# Fitting a minibinder to an N-acetyltransferase domain

Arginine and lysine make an awkward surface to bind. Their charged tips want water or an acidic partner, while their long stems can pack against hydrocarbon. The site on this target, an N-acetyltransferase domain-containing protein, mixes them with aromatic rings and exposed backbone, so a binder has to balance charge, shape and hydrogen bonding.

The target sequence: MSEIRFALLDEPLWPLMNKFYRAHQSSMKAVRDAQLWVARQDDIVAALCLRSVSGGHWLTGLFVDQAYRGKGIAAGLISEAVKAVEAPVWLFCHPELRGFYERHGFTFDPALPYAMAERLSRYARSKPMIAMGLEPGSRS

The starting minibinder, 65 residues long: NEELEELFMELLEYLNRHPEYSSDDKVVSILMKDYGYSKKKAKKLLKEYRKFEMEQYGNSSKSAL

Structure prediction before any mutation:
């Protein structure tokens, strides 16, 4: 059985991540000033992005290939990505995922940079959405 | 549509670095002054941009994990 490996994807390989998102009907794109983390056997089977923002990082684009869901891949990918940074990590998610992120050290309803707090207020009017945060000193 | 997504990514990155310009009227102004769109088109693009922005920051539903 091929092992799943987690890795930061170097810039020359960013087209592979864009291809992965496109293949799964996602408009996510690789961006400047972001860390692109992937899970791979041979091909990419999951991805996430840590976007640089003022004072920390924004975790976006978390997606696991349908054939690979329910196997703890998302948790492993998050764990590896957050170990690599020494600043706060924030994200938006559906309220149903609060418990999942809390089990991985995230706290519900963190203090947010102004621009992100403003975004949350707009997005939450459109659909269920909460913010979660992970401080560098609270990691295990 | 790929050209439009490139525009929206460029705008998103700029506003991340300059959050003071993120209000609707300032985004319309950027689209008019820096990209040459009419006011009517810029307002339409603003609506599309806000949908794109939300898609970039939202994570997948529980079923995608």

All structures and effects on binding here were computed, and none was tested by experiment. Each trial began from the best design so far, and its edits were carried forward only if it came out ahead.

## The first helix, the third helix and the tail

The first trial put glutamate in place of Leu12, a residue in the binder's first helix that only grazed the target's Arg51. The complex was predicted to form about as readily. Glu12 made a salt bridge with Arg51, but the binder's tail lost hydrogen bonds to the target's Leu62 and Arg69, which may have offset the gain.

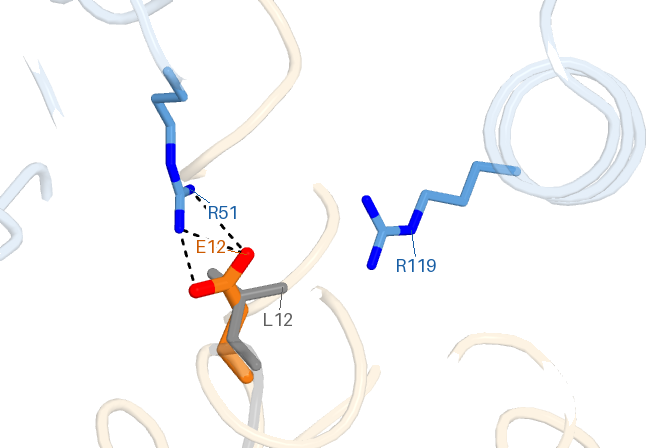
Leu12 to glutamate beside the target's Arg51 and Arg119, with the old side chain gray, the new one orange and target residues blue. In every panel, a dashed line is a polar contact in that particular model; the text counts only contacts that most of the models share.

Next came isoleucine in place of Glu53 and leucine in place of Met54, in the third helix. Glu53 had formed salt bridges with the target's Arg119 and Arg122 and a hydrogen bond with Tyr123, while Met54 had rested on Tyr123, Ser126 and Lys127. Predicted engagement was impaired, and the variant had no reliable docked position. Removing an acid from between arginines was a plausible cause, though the edits were not separated.

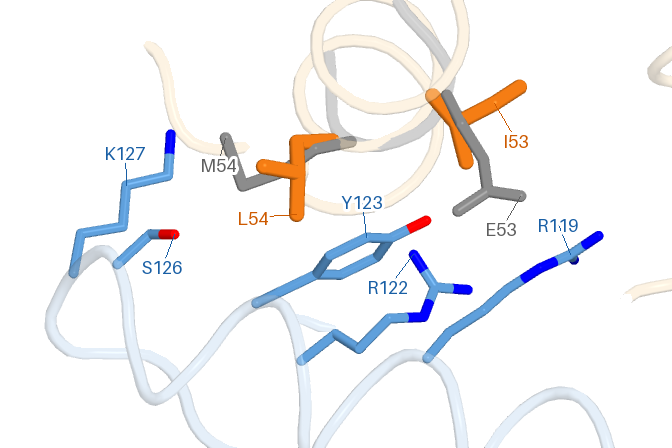
Glu53 to isoleucine and Met54 to leucine, laid onto the earlier pose near the target's Arg119, Arg122, Tyr123 and Lys127.

In the tail, glutamate went in place of both Ser60, which hydrogen-bonded to the backbone of the target's Leu62, and Lys62, which lay against the target's Leu97. Computed binding was judged roughly equivalent. Glu60 paired with the target's Lys127, Glu62 found no lasting partner, and the tail's tip lost contacts, so the changes seemed to cancel.

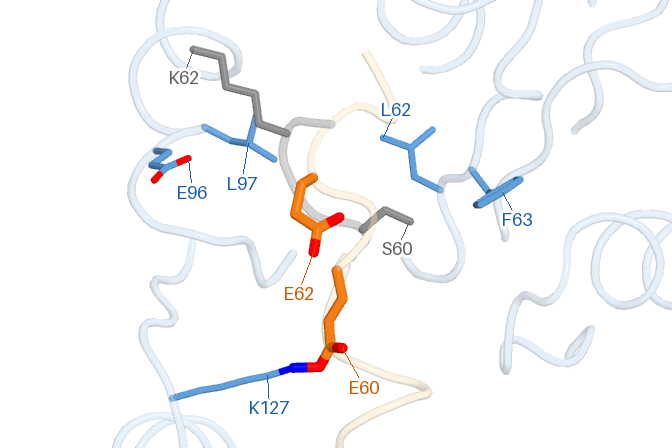
Ser60 and Lys62 to glutamate, with the target's Leu62, Glu96, Leu97 and Lys127.

Another trial put phenylalanine in place of Met9, which touched the target's Lys29 and Val31. The swap was expected to leave an about equally good binder. The ring touched the same residues, apparently adding little, and the binder's Glu5 lost its hold on Lys29.

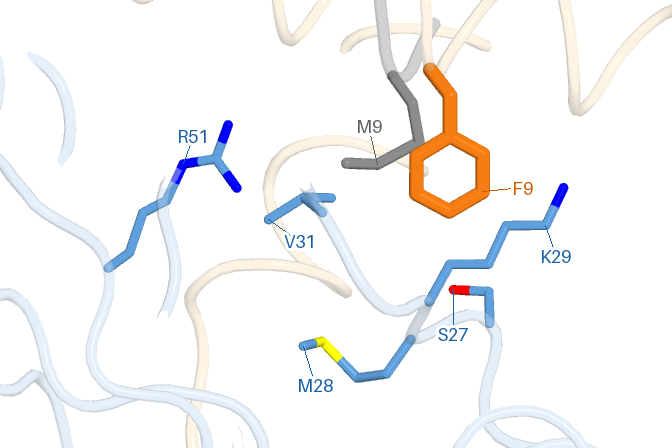
Met9 to phenylalanine near the target's Lys29 and Val31.

## The target's Ser27 loop and arginine-rich helix

The binder's Gln56 hydrogen-bonded to the target's Ser27, including its backbone, and leaned on Met28. With glutamate in place of Gln56, the complex was predicted to form less readily, and its arrangement became uncertain. Glutamine can donate hydrogen bonds and charged glutamate cannot, which may have mattered beside the target's backbone.

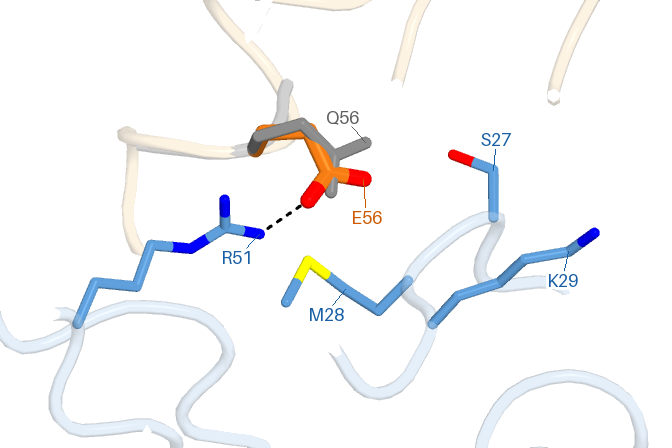
Gln56 to glutamate beside the target's Ser27, Met28 and Arg51.

Tyrosine in place of Pro19 was then combined with glycine in place of Arg50. Pro19 had just brushed the target's Ala115, and Arg50 had lain against the target's Arg122 despite their like charges. Modelled engagement suffered, with no convincing placement of the binder. Glycine removed the repulsion, but it also gave up packing and tends to loosen helices. The bulky tyrosine could equally have been responsible.

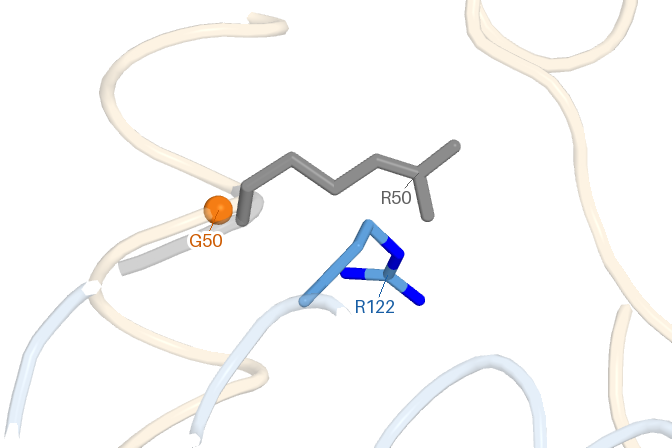
Arg50 to glycine, laid onto the earlier pose beside the target's Arg122.

Phenylalanine in place of Glu53 changed only the acid that met the target's Arg119, Arg122 and Tyr123. Predicted binding was judged worse, and no dependable complex emerged. Aromatic rings can stack on arginine, but this position appeared to need the carboxylate's charge and hydrogen bonding.

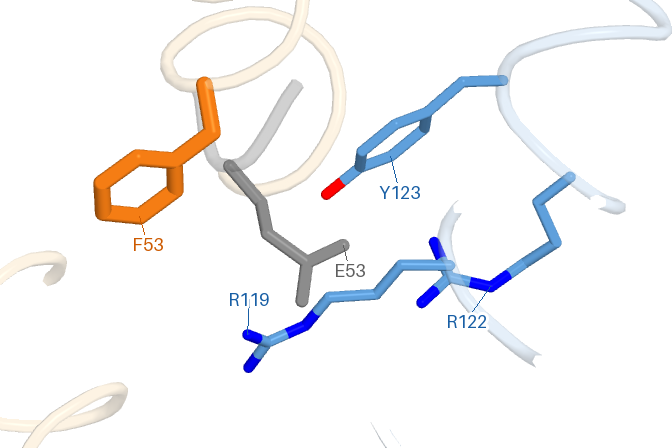
Glu53 to phenylalanine, laid onto the earlier pose with the target's Arg119, Arg122 and Tyr123.

The next trial put alanine in place of Met54 and phenylalanine in place of Tyr57. Met54 covered the target's Tyr123, Ser126 and Lys127. Tyr57 nestled among Arg51, Trp58, Thr60, Phe92 and Arg119, hydrogen-bonding to the last. The swaps were expected to leave a weaker binder, and its position was unresolved. Lost bulk at 54, the missing hydroxyl at 57, or both could have explained it.

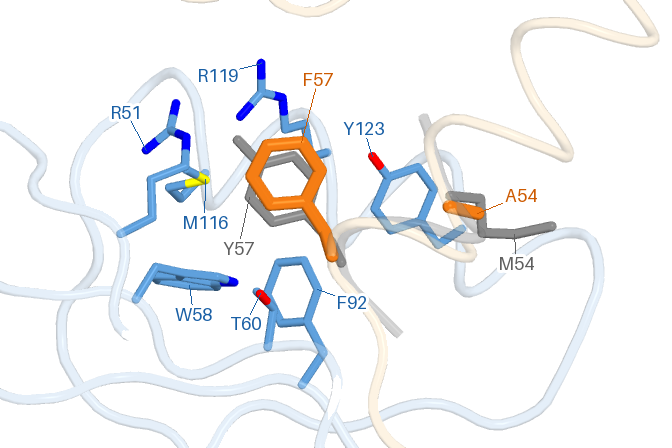
Met54 to alanine and Tyr57 to phenylalanine, with target residues including Trp58, Phe92, Arg119 and Tyr123.

## The first helix and its neighbours

Leucine went in place of Glu6, which had no persistent contact with the target. The complex was predicted to form about as readily. Leu6 found no partner either, as might be expected away from the interface, although some third-helix contacts dropped out.

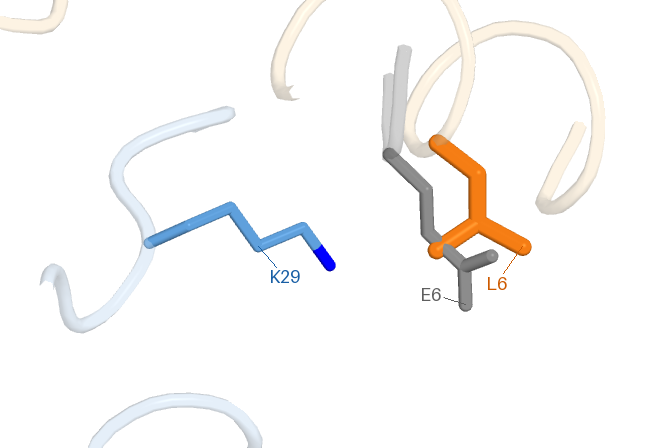
Glu6 to leucine, with the target's Lys29.

Aspartate in place of Asn16, a hydrogen-bond partner of the target's Arg119, came with isoleucine in place of Met54, which sat on Tyr123, Ser126 and Lys127. Predicted engagement was essentially preserved. Asp16 formed salt bridges with Arg51 and Arg119, and Ile54 kept Tyr123 and Lys127 while trading Ser126 for Met129. As at position 12, a new salt bridge brought no net gain, perhaps because pairing charges means stripping water from them.

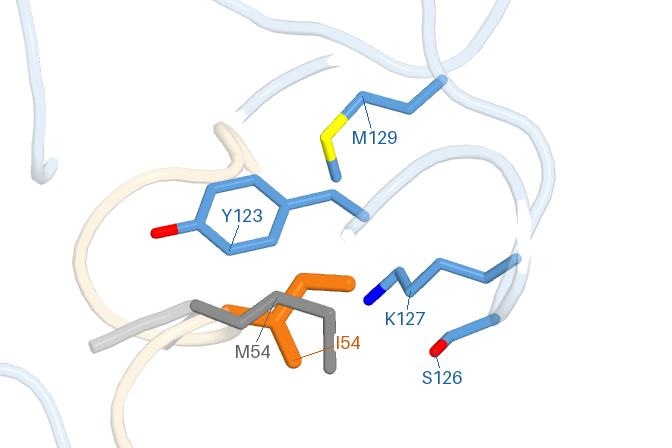
Met54 to isoleucine against the target's Tyr123, Ser126, Lys127 and Met129.

Then tryptophan went in place of Glu5, which packed against the target's Lys29 and formed a salt bridge with it. Computed binding was judged better, and this became the best design so far. Trp5 still lay on Lys29 and now hydrogen-bonded to the backbone of Ser27, a bond that the binder's Gln56 gave up. The indole's broad face and NH group probably suited this spot, and the binder's Pro19 also settled against the target's Tyr114 and Ala115.

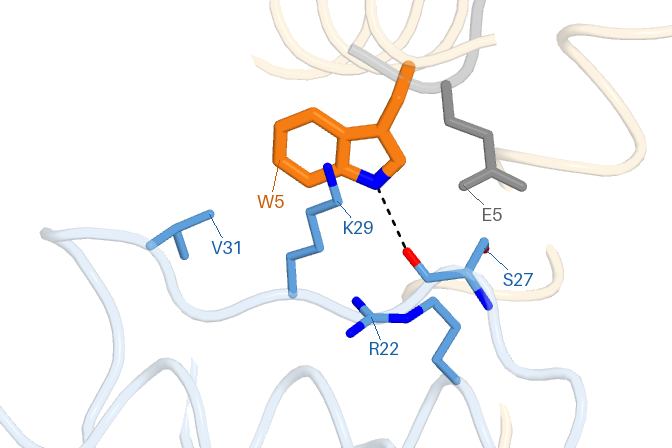
Glu5 to tryptophan near the target's Ser27, Lys29 and Val31.

The following trial put lysine in place of Glu6, still without a steady partner, and aspartate in place of Glu53, the acid facing the target's Arg119, Arg122 and Tyr123. The swaps were expected to leave a stronger binder, and both were carried forward. Asp53 kept the salt bridges and the hydrogen bond, and added a backbone hydrogen bond with Tyr123. Lys6 made no lasting contact. A shorter acid may have fitted more snugly, but an indirect effect of the lysine could not be excluded.

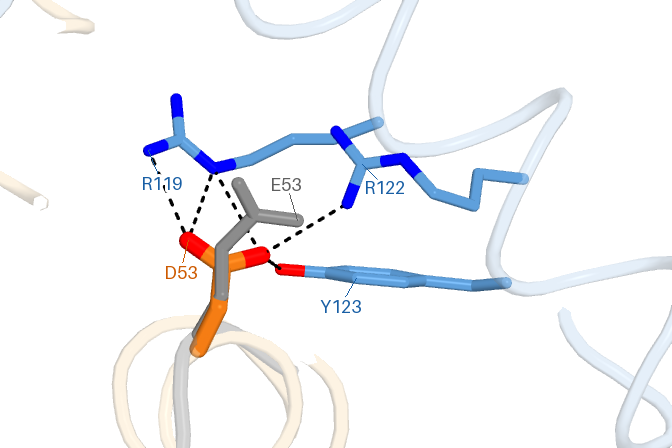
Glu53 to aspartate among the target's Arg119, Arg122 and Tyr123.

Leucine was next tried in place of both Glu2 and Gln56. By then Glu2 paired with the target's Lys29, and Gln56 had hydrogen bonds to Ser27, Arg51 and, through backbone, Thr60. The complex was predicted to form far less readily. Leu2 had no stable contact, and Leu56 merely rested on Met28. Together with the Glu56 result, this suggested a need for the amide at 56, though losing the Glu2 salt bridge may have contributed.

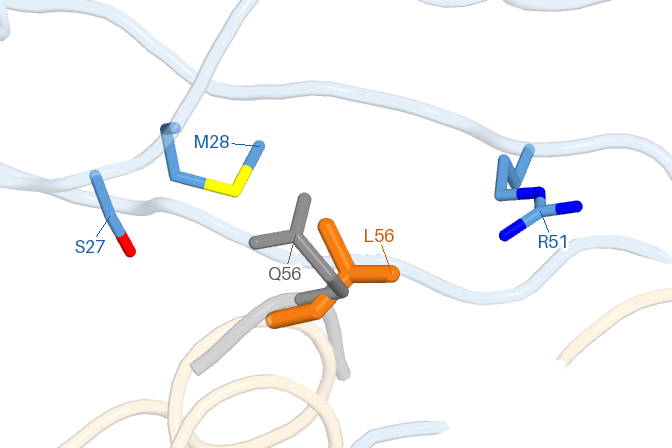
Gln56 to leucine beside the target's Ser27, Met28 and Arg51.

## Around the target's Trp58, Phe92 and Tyr123

Threonine in place of Arg50 was paired with leucine in place of Asn59. Arg50 still pressed against the target's like-charged Arg122. Asn59, at the start of the tail, touched the target's Thr60 and hydrogen-bonded to the backbone of its Leu59, Gly61, Leu62 and Phe92. Predicted engagement was enhanced, making this the best design so far.

The binder shifted on the target. Thr50 packed against Arg122 and Tyr123, while the new Leu59 lay against Phe92 and Tyr123 and made a backbone hydrogen bond with Lys127. The binder's Ser22 reached the target's Ala115, Glu118 and Arg122, as Trp5 and Pro19 lost their packing. Relief of repulsion and burial of leucine against aromatic rings could both have helped.

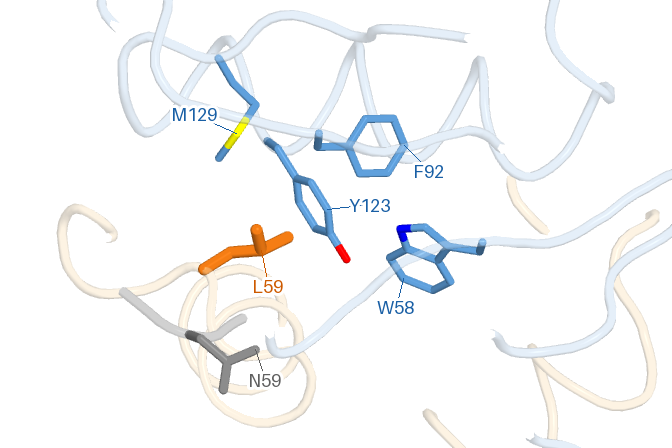
Asn59 to leucine, with the old binder laid onto the new pose near the target's Trp58, Phe92, Tyr123 and Met129.

Glycine then went in place of Ser22, with its newly made contacts, and leucine in place of Tyr57, which now rested on the target's Trp58 and Thr60. Computed binding was judged far worse, and no trustworthy docking remained. A floppier loop or the loss of the ring could have been the cause.

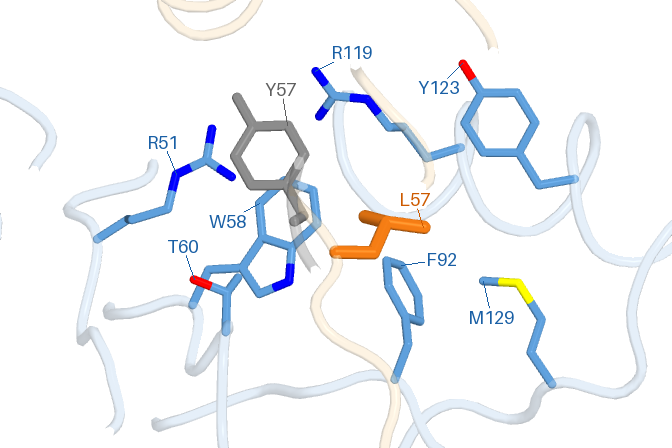
Tyr57 to leucine, with target residues including Trp58, Thr60, Phe92 and Tyr123.

Another trial restored asparagine in place of the binder's Leu59 and put alanine in place of Ser60. Leu59 had packed on the target's Phe92 and Tyr123, and both residues had backbone hydrogen bonds with Lys127. The swaps were expected to leave a much weaker binder. Asn59 regained its old backbone partners, Ala60 only skimmed the target's Leu62 and Leu97, and the binder's Lys62 lost a salt bridge with Glu96. This suggested that nonpolar packing at 59 was worth more than the hydrogen bonds, although the alanine clouded the comparison.

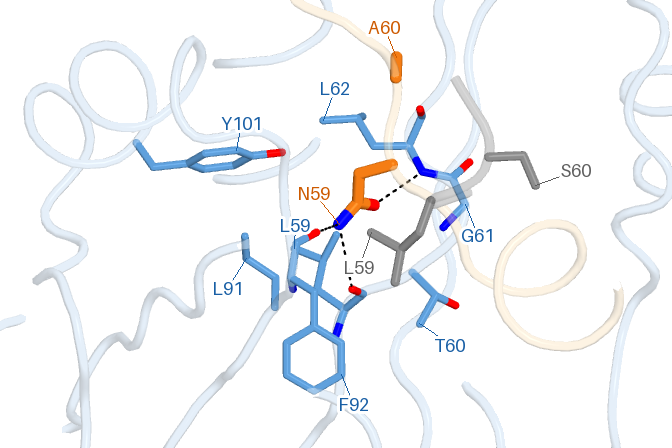
Leu59 to asparagine and Ser60 to alanine, with the old binder laid onto the new pose near the target's Thr60, Gly61, Leu62 and Phe92.

Leucine in place of Tyr57 was also tried alone, replacing the ring that lay on the target's Trp58 and Thr60. The complex was predicted to form far less readily. Leu57 touched Trp58, Phe92 and Tyr123, but the binder moved, regaining first-helix contacts with Ser27 and Lys29 and losing those of its Ser22. The tyrosine's size and flat shape probably helped hold the more favorable arrangement.

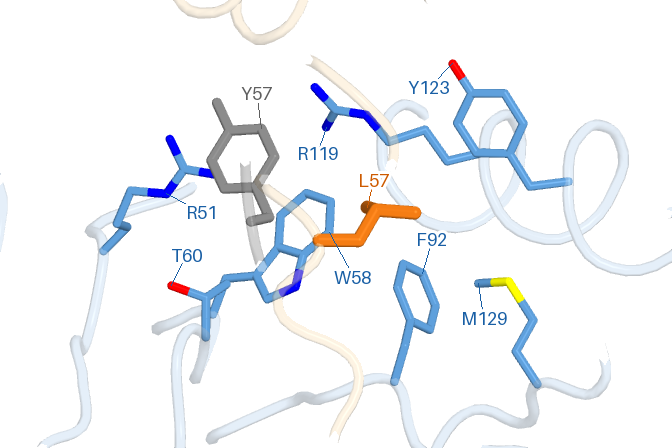
Tyr57 to leucine as a single edit, with target residues including Trp58, Thr60, Phe92 and Tyr123.

## What the target wants

The overall best design carried Trp5, Lys6, Thr50, Asp53 and Leu59. It was predicted to bind far better than the starting design, with a confidently modelled interface.

Its sequence: NEELWKLFMELLEYLNRHPEYSSDDKVVSILMKDYGYSKKKAKKLLKEYTKFDMEQYGLSSKSAL

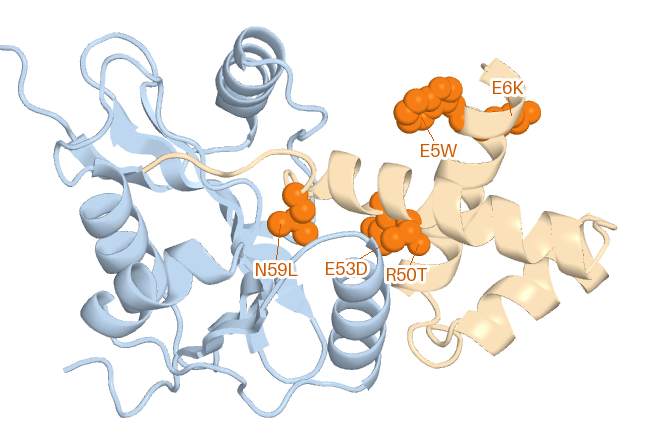
The final complex, with the target pale blue, the binder pale orange and side chains that differ from the start as orange spheres.

The predictions favor meeting the target's arginine-rich helix with acids and uncharged side chains. Binder position 53 called for an acid, and the best design used aspartate against Arg119 and Tyr123. Asp24 paired with Arg122 and Arg125, and Asn16 and Ser22 added hydrogen bonds. Threonine at 50, Leu46 and Met54 supplied packing along Arg122, Tyr123 and Lys127, and isoleucine appeared tolerable at 54.

On the target's strands, the predictions favor tyrosine at binder position 57, against Trp58 and Thr60, and leucine at 59, against Phe92 and Tyr123, though that leucine was never tested alone. The binder's Leu65, never varied, anchored the tail among the target's Leu62, Ala74, Leu97 and Phe100. Tryptophan at 5 and glutamine at 56 were favored before the binder shifted, but neither was among the final contacts.

The predictions argue against a hydrophobic residue at 53, leucine at 57 and, at least in the earlier arrangement, an acid at 56. Simply adding salt bridges at 12, 16 or 60 brought no net predicted gain.